# Mutations in a minibinder against deoxyribose-phosphate aldolase

The binder covered a mostly helical surface of deoxyribose-phosphate aldolase from Microcystis aeruginosa. On this surface, a phenylalanine and an alanine lay among polar and acidic side chains, bordered by loops that contributed glycines and an arginine.

Target sequence: MAITDSDLDLAQYIDHSLLIPTATSEQLEAYCQQAEQYRFPTVCVYPAAVKQAVQLLHGKKTLVSTVIGFPAGATTSAVKRYEALEAVDNGAKELDVVINLGWLKDGKSEQLFQEIASICQETGQTVKAILETSQLTDTEKRLAAEICMDAGVSYLKTSTGWFGGATVSDVKFLKEISKGRVGIKASGGIRTLEQAIALIRAGATRLGTSRGVDLVRQQKAAFEE

The starting design, a 94-residue minibinder, met the target through its third and fourth helices.

Starting sequence: DLEDFLRRHARHRDEILRLERRALRRLRRRYGDDFGGDSVLERFRRYRRFMEDEYDRYGRDILSDKEFNRLMYLIYEAMKDNGLSAEEVVRRVA

The predicted pose of the binder on its target:
């Protein structure tokens, strides 16, 4: 199987994501159980589900990640800050924060910086800045990435999944910009093992996907030849 | 604040200040005495670039990435709130 790397532990890259607006408690329970069974680093859920996810994972190694200002990034800085602090108070350990894309395109770099920096500093948790790279020029991707790194994010994340997904070229570009100083999370439309492996080889250190179980099963089947 | 941060890291205070002084010397060599930049953020980003280089080479045994980012934010905040250069901020806590 030429598409698998036999030394790659795919499960350790996966933020197992349940980000459909119709998600039920039963689905959340299933996702948490899967993440524990397959040893994914996180489940990624909407803020309203954080408390339940944390309770379901009590005493387990899997962490809860949530999304902030998602998917539009266009809520006010005060609302994003409150949402982030509340999620951390409820037990979230990682925060996937959508940047204000309008501010980026208007060149309002100080507003963008201050919003992200305050979330990083006030929560003290891992922050992944969602750049929505499919909506940006290369100049805008570089500016957004640099501002977010300067603000103290732990990851640059490509996509919400609502406006296009990760590409190998965008992951490579973010890796070039970051020079290994932060992690890179690829998300949106990751459906096959081949896509997942290509994104990791391009420099992704996390993958956001709802299909984590399927991806790991595909890898195990290919390896057990 | 910045003084509280340095107090909490008292065992490494001298090393932290050495990183900052080296970054400032290189910044001044690159941009001259005024450090350039049209805004507080631009001046801070220039300083942060040189601090990142010092941190990568000499600082990872002293500060975690989160502690480094906290230090950088406190310097930015002091620059913004007081209208100071990075050099003036560092001088005040040395």
């Amino acid at each position: 199987m030429a598409i698998t790397d036999s030394d790659l532990d795919l499960a350790q890259y996966i933020d197992h994501s349940l980000l459909i607006p119709t998600a039920t408690s039963e689905q959340l329970e299933a996702y948490c159980q899967q993440a524990e069974q397959y040893r994914f680093p996180t489940v990624c859920v909407y803020p309203a589900a954080v408390k339940q996810a944390v309770q379901l994972l009590h005493g387990k190694k899997t962490l809860v990640s949530t999304v902030i200002g998602f998917p539009a990034g266009a809520t006010t800085s005060a609302v994003k800050r409150y949402e982030a602090l509340e999620a951390v108070d409820n037990g979230a350990k990682e925060l996937d924060v959508v940047i204000n894309l309008g501010w980026l395109k208007d060149g309002k770099s100080e507003q963008l910086f201050q919003e992200i920096a305050s979330i990083c500093q006030e929560t003290g948790q891992t922050v992944k800045a969602i750049l929505e790279t499919s909506q940006l020029t290369d100049t805008e991707k570089r500016l957004a990435a640099e501002i977010c790194m300067d603000a103290g994010v732990s990851y640059l994340k490509t996509s919400t999944g609502w406006f296009g997904g990760a590409t190998v070229s965008d992951v490579k570009f973010l890796k070039e910009i970051s020079k290994g100083r932060v992690g890179i999370k690829a998300s949106g439309g990751i459906r096959t093992l081949e896509q997942a492996i290509a994104l990791i080889r391009a420099g992704a250190t996390r993958l956001g996907t709802s299909r984590g179980v399927d991806l790991v099963r595909q890898q195990k089947a290919a390896f057990e030849e | 604040d910045l003084e509280d941060f340095l107090r909490r890291h008292a065992r490494h205070r001298d090393e932290i200040l050495r990183l900052e002084r080296r970054a400032l010397r290189r910044l001044r060599r690159r941009y001259g005495d005024d450090f350039g930049g049209d805004s507080v953020l631009e001046r801070f980003r220039r300083y942060r670039r040189f601090m990142e280089d010092e941190y990568d080479r000499y600082g990872r045994d002293i500060l975690s990435d989160k502690e480094f980012n906290r230090l950088m934010y406190l310097i930015y905040e002091a620059m913004k709130d007081n209208g100071l250069s990075a050099e003036e901020v560092v001088r005040r806590v040395a």

All structures and binding outcomes described here were predicted by computation, and none was measured in an experiment. Each variant was built from and compared with the reference, meaning the best design up to that point.

## Lysine in place of Leu41, phenylalanine in place of Arg49, tyrosine in place of Glu52

All three mutations lay in binder helix 3. Leu41 had rested against target Ser109, Glu110 and Phe113, while Arg49 and Glu52 had formed salt bridges with target Asp150 and Arg181, respectively.

The modelled interface deteriorated sharply, and the mutations were dropped. The binder could no longer be placed reliably. A new charge beside an aromatic ring and the loss of ion pairs were both plausible causes, but their effects could not be separated.

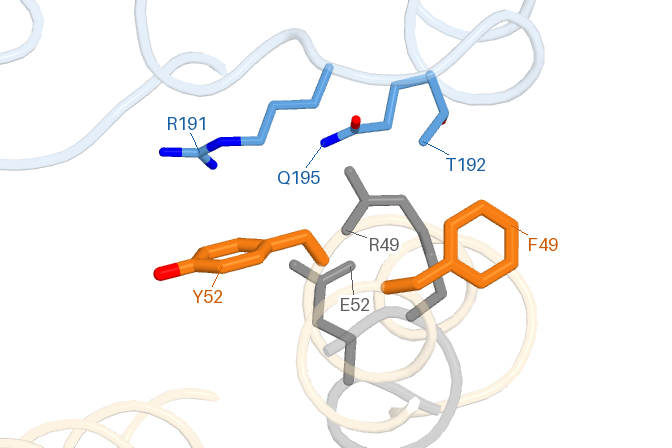
Tyrosine in place of Glu52 and phenylalanine in place of Arg49, with the old binder overlaid on the new pose, old side chains gray, new ones orange, and target Arg191, Thr192 and Gln195 blue. In every panel, a dashed line is a polar contact in that particular model; a bond that most other predictions lack is treated as absent in the text.

## Valine in place of Arg48

Binder Arg48, in helix 3, had lain against target Asp150, formed a salt bridge with it and hydrogen-bonded to the backbone of target Met149.

With valine there, the design was a far poorer predicted binder and was discarded. No dependable pose emerged. Short and nonpolar, valine probably could not satisfy the polar groups that arginine had reached.

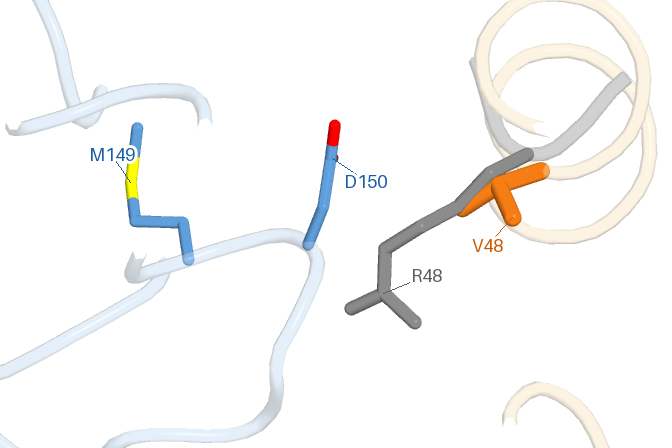
Valine in place of Arg48, beside target Met149 and Asp150.

## Aspartate in place of Ser39, leucine in place of Phe50

Neither Ser39, in a binder loop, nor Phe50, in helix 3, had touched the target consistently.

The modelled interface deteriorated, so the reference stayed as it was. The new residues also lacked steady contact. Elsewhere, binder Arg48 and Arg60 came near the like charge of target Arg181, although binder Glu52 left the vicinity of target Asp150. These mixed shifts did not clearly explain the result.

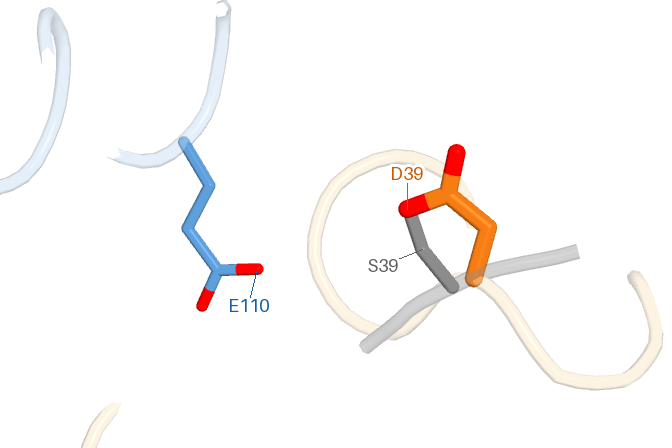
Aspartate in place of Ser39, shown with target Glu110.

## Histidine in place of Arg48, aspartate in place of Glu52

In binder helix 3, Arg48 had engaged target Met149 and Asp150. Glu52 had paired with target Arg181 while sitting near the negative charge of Asp150.

Predicted binding was essentially unchanged, and neither mutation was kept. His48 lacked the salt bridge but lay against Asp150 and hydrogen-bonded to its backbone. Asp52 reproduced the glutamate's contacts, while binder Asp56 lost its pairing with Arg181. This suggested that a polar residue reaching the target backbone could stand in for Arg48, at least alongside Asp52.

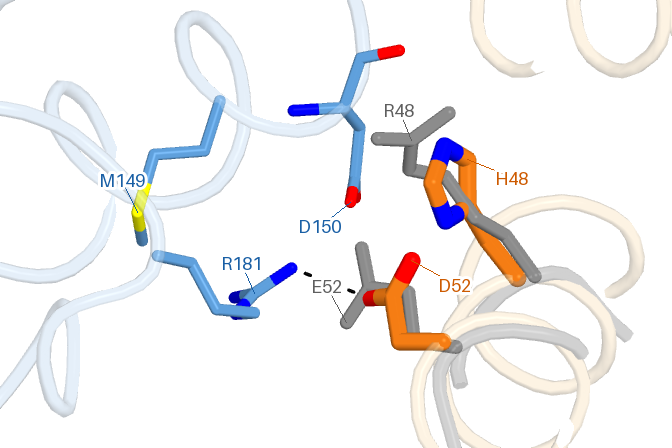
Histidine in place of Arg48 and aspartate in place of Glu52, with target Met149, Asp150 and Arg181.

## Histidine in place of Arg45, phenylalanine in place of Tyr76

Arg45, in binder helix 3, had formed salt bridges with target Glu146 and Asp150. Tyr76, in helix 4, had leaned on target Phe113.

This variant was a much poorer predicted binder and was set aside. Its position on the target was uncertain. Histidine, shorter and mostly neutral, seemed unlikely to span the acidic pair, though loss of the tyrosine hydroxyl might also have mattered.

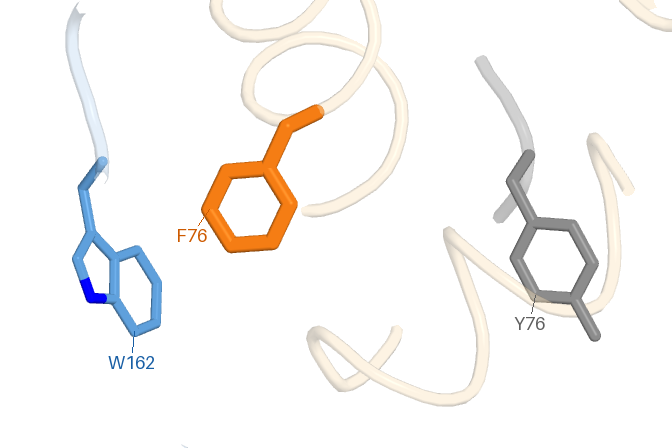
Phenylalanine in place of Tyr76 near target Trp162, with the old binder overlaid on the new pose.

## Tyrosine in place of Phe35

This mutation added a hydroxyl to a binder loop residue that had made no lasting contact with the target.

The modelled interface held level, and the reference was retained. Tyr35 likewise found no steady partner, so the hydroxyl probably had little to contribute, despite small contact shifts elsewhere.

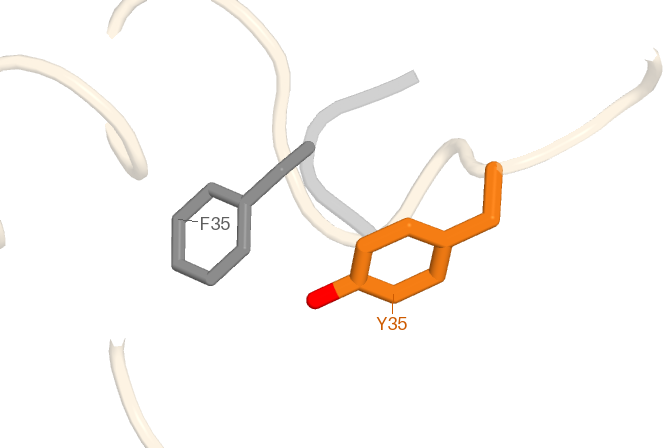
Tyrosine in place of Phe35, with the old binder overlaid on the new pose and no target residue near enough to draw.

## Alanine in place of Val93

Val93 sat in helix 5, near the binder's C-terminus, and had not engaged the target.

Trimming it to alanine made little difference to predicted binding, and valine stayed. Ala93 also lay off the interface, which probably explained why the smaller side chain was tolerated.

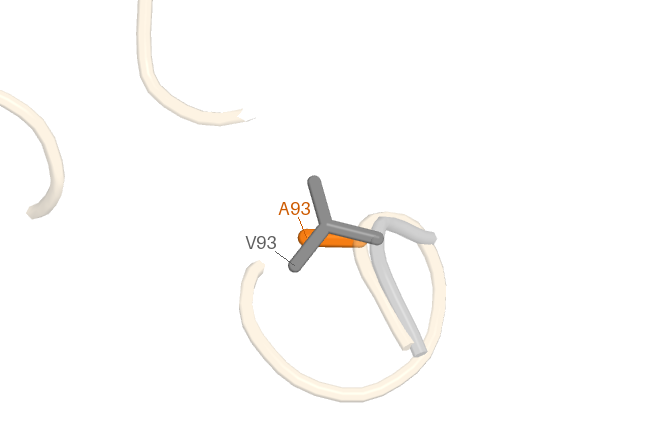
Alanine in place of Val93, with no target residue within drawing distance.

## Glycine in place of Lys66, threonine in place of Arg70

From binder helix 4, Lys66 had hydrogen-bonded to the backbone of target Gly124, and Arg70 to target Gln121.

The result was a far poorer predicted binder, which was not pursued. It had no trustworthy pose. Glycine removed the side chain that had reached the target loop, and both new residues generally suit helices less well than the old ones. Either effect could have contributed.

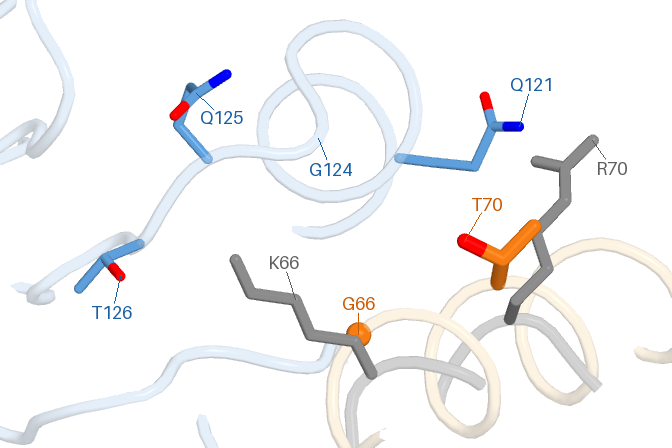
Glycine in place of Lys66 and threonine in place of Arg70, with target Gln121, Gly124, Gln125 and Thr126.

## Tryptophan in place of Phe44, leucine in place of Glu52

Phe44, in binder helix 3, had contacted target Phe113. Two turns along, Glu52 had paired with target Arg181, close to the like charge of target Asp150.

The modelled interface improved, and this variant became the reference. Trp44 kept the contact with Phe113 and extended to Asp150. Leu52 gave up the salt bridge but still rested against Arg181. Broader aromatic coverage and relief of repulsion near Asp150 were both reasonable explanations, as neither mutation was tried alone.

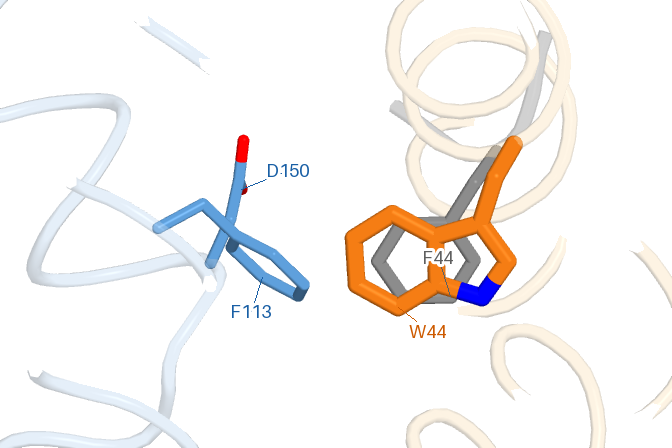
Tryptophan in place of Phe44, beside target Phe113 and Asp150.

## Histidine in place of Arg45, threonine in place of Tyr76

In the new reference, binder Arg45 still bridged target Glu146 and Asp150. Binder Tyr76 lay against target Phe113 and Gln114 and hydrogen-bonded to Glu110 and Gln114.

A large deterioration of the modelled interface followed, and both mutations were rejected. The pose was too uncertain to interpret. Histidine at 45 had now appeared in two much poorer variants, which pointed toward the lost salt bridges, but position 76 had changed each time and here lost its entire ring.

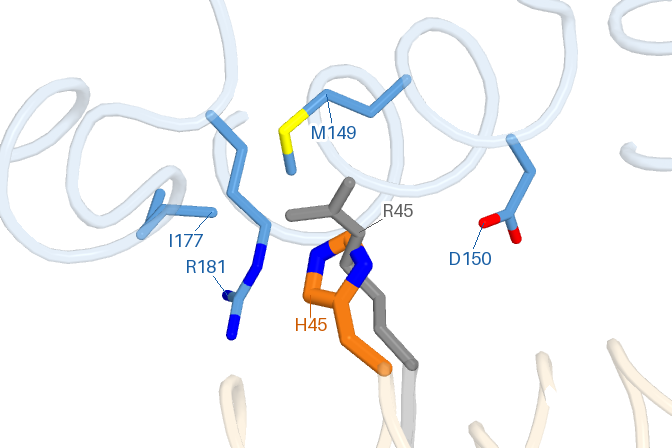
Histidine in place of Arg45 near target Met149, Asp150, Ile177 and Arg181, with the old binder overlaid on the new pose.

## Phenylalanine in place of Leu41, glycine in place of Ala78, arginine in place of Lys80

Binder Leu41 had nestled against target Ser109, Glu110 and Phe113. In binder helix 4, Ala78 had no regular partner, and Lys80 only grazed target Glu110 and Gln114.

The variant was a better predicted binder, and all three mutations were carried forward. Phe41 covered the same residues as leucine, Gly78 stayed out of contact, and Arg80 brushed Gln114. An aromatic ring might have filled the space beside Phe113 more fully, but the gain could be assigned only to the set.

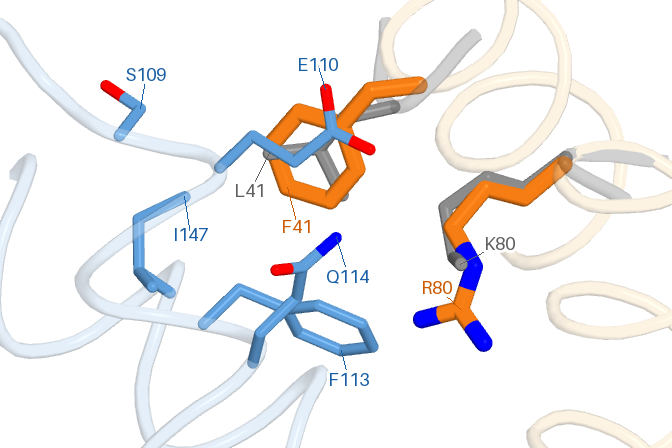
Phenylalanine in place of Leu41 and arginine in place of Lys80, with target Ser109, Glu110, Phe113, Gln114 and Ile147.

## Glutamine in place of Arg70

Arg70, in binder helix 4, had made a hydrogen bond to target Gln121.

With glutamine, the design was neither a better nor a poorer predicted binder, and arginine was retained. Gln70 lay against Gln121 without that bond, implying that neither the bond nor the positive charge was essential.

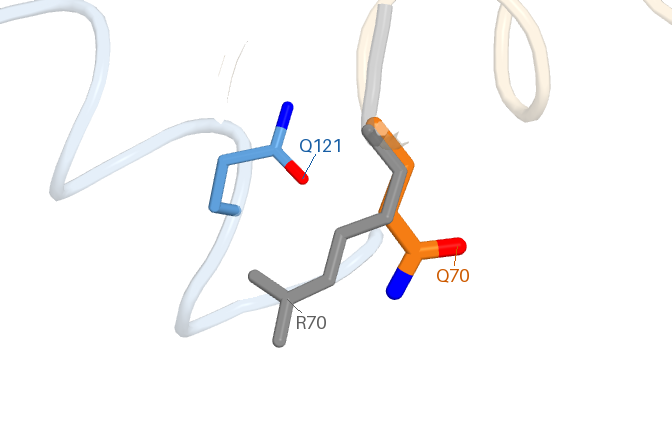
Glutamine in place of Arg70, beside target Gln121.

## Glutamate in place of Asp53, valine in place of Ile62

Asp53, in binder helix 3, and Ile62, in the following loop, had both lacked stable contact with the target.

The modelled interface remained about as good as before, and the pair was not adopted. Neither new residue gained a partner, as might be expected of conservative changes outside the contact surface.

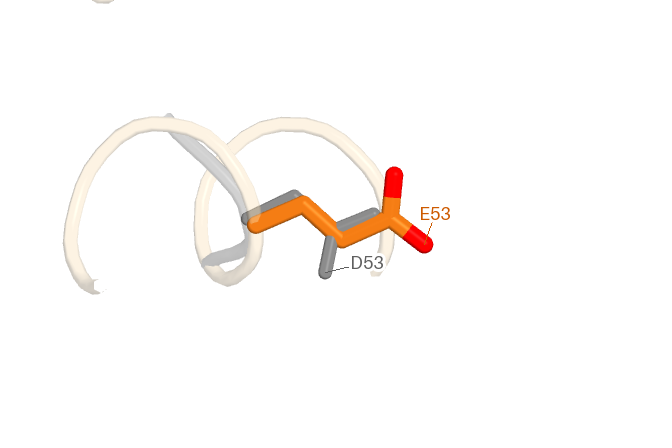
Glutamate in place of Asp53, with no target residue close enough to appear.

## Tyrosine in place of Arg48, threonine in place of Arg70

Binder Arg48 had held target Asp150 through close packing, a salt bridge and a hydrogen bond to its backbone. Binder Arg70 had bonded to target Gln121.

The modelled interface deteriorated greatly, and the reference stood. Tyr48 still touched Asp150 but made neither polar interaction, whereas Thr70 preserved the hydrogen bond to Gln121. A salt bridge gained between binder Arg49 and Asp150 evidently did not compensate. Position 48 seemed the likelier cause, given the valine result, although a cost from threonine could not be excluded.

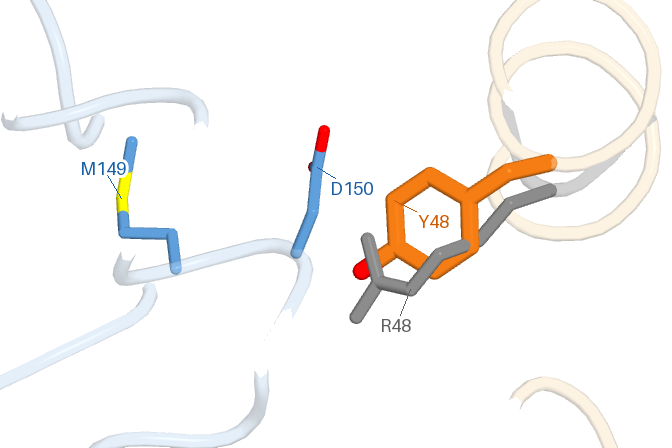
Tyrosine in place of Arg48, with target Met149 and Asp150.

## Tryptophan in place of Tyr76

Tyr76, in binder helix 4, had set its ring against target Phe113 and Gln114, with hydrogen bonds to Glu110 and Gln114.

Tryptophan gave a slightly better predicted binder and was kept. It lay across Glu110 and Phe113, keeping the hydrogen bond to Gln114 but losing that to Glu110. Binder Tyr73 and Arg80 also gained hydrogen bonds to Gln114. The larger ring and these neighbouring bonds may have narrowly outweighed the loss.

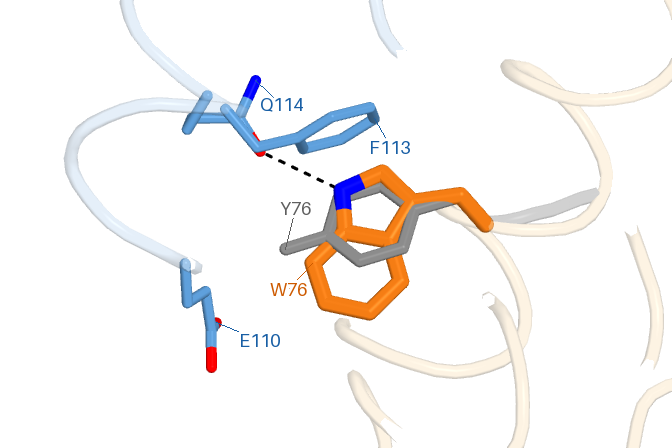
Tryptophan in place of Tyr76, beside target Glu110, Phe113 and Gln114.

## The final design and what the predictions favored

The Trp76 variant was the best overall, a far better predicted binder than the starting design, with a confidently modelled interface. It also carried Phe41, Trp44, Leu52, Gly78 and Arg80.

Final sequence: DLEDFLRRHARHRDEILRLERRALRRLRRRYGDDFGGDSVFERWRRYRRFMLDEYDRYGRDILSDKEFNRLMYLIWEGMRDNGLSAEEVVRRVA

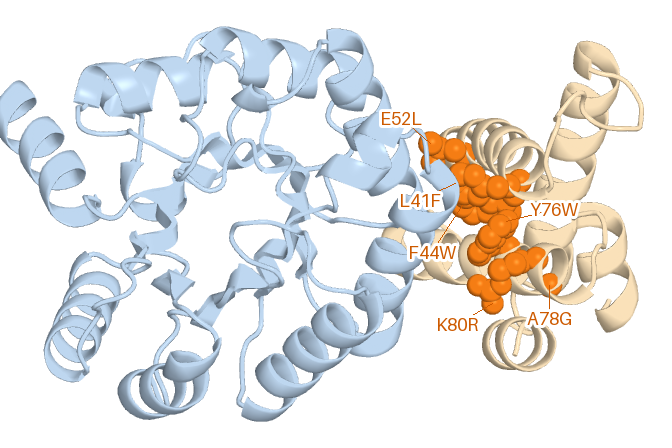
The whole final complex, with the target pale blue, the binder pale orange and the side chains that differ from the start as orange spheres.

The predictions favored large aromatic side chains around target Phe113, supplied by binder Phe41, Trp44 and Trp76, although only the last was tested alone. Beside this cluster, they favored arginines at binder positions 45 and 48, facing the acidic patch of target Glu146 and Asp150. Position 48 appeared to need a hydrogen bond to the target backbone, which histidine could also provide. At binder position 52, leucine against target Arg181 served without a salt bridge.

Along binder helix 4, the preferred design offered hydrogen-bonding side chains: Tyr73, Trp76 and Arg80 to target Gln114, Lys66 to the backbone of target Gly124, and Arg70 to target Gln121. Glutamine did about as well at position 70.

The predictions argued against valine at binder position 48. Less certainly, because these mutations came in combinations, they also disfavored tyrosine at 48, histidine at 45, lysine at 41, threonine at 76, and glycine at 66 with threonine at 70. Variants that changed only residues outside the contact surface brought no predicted gain.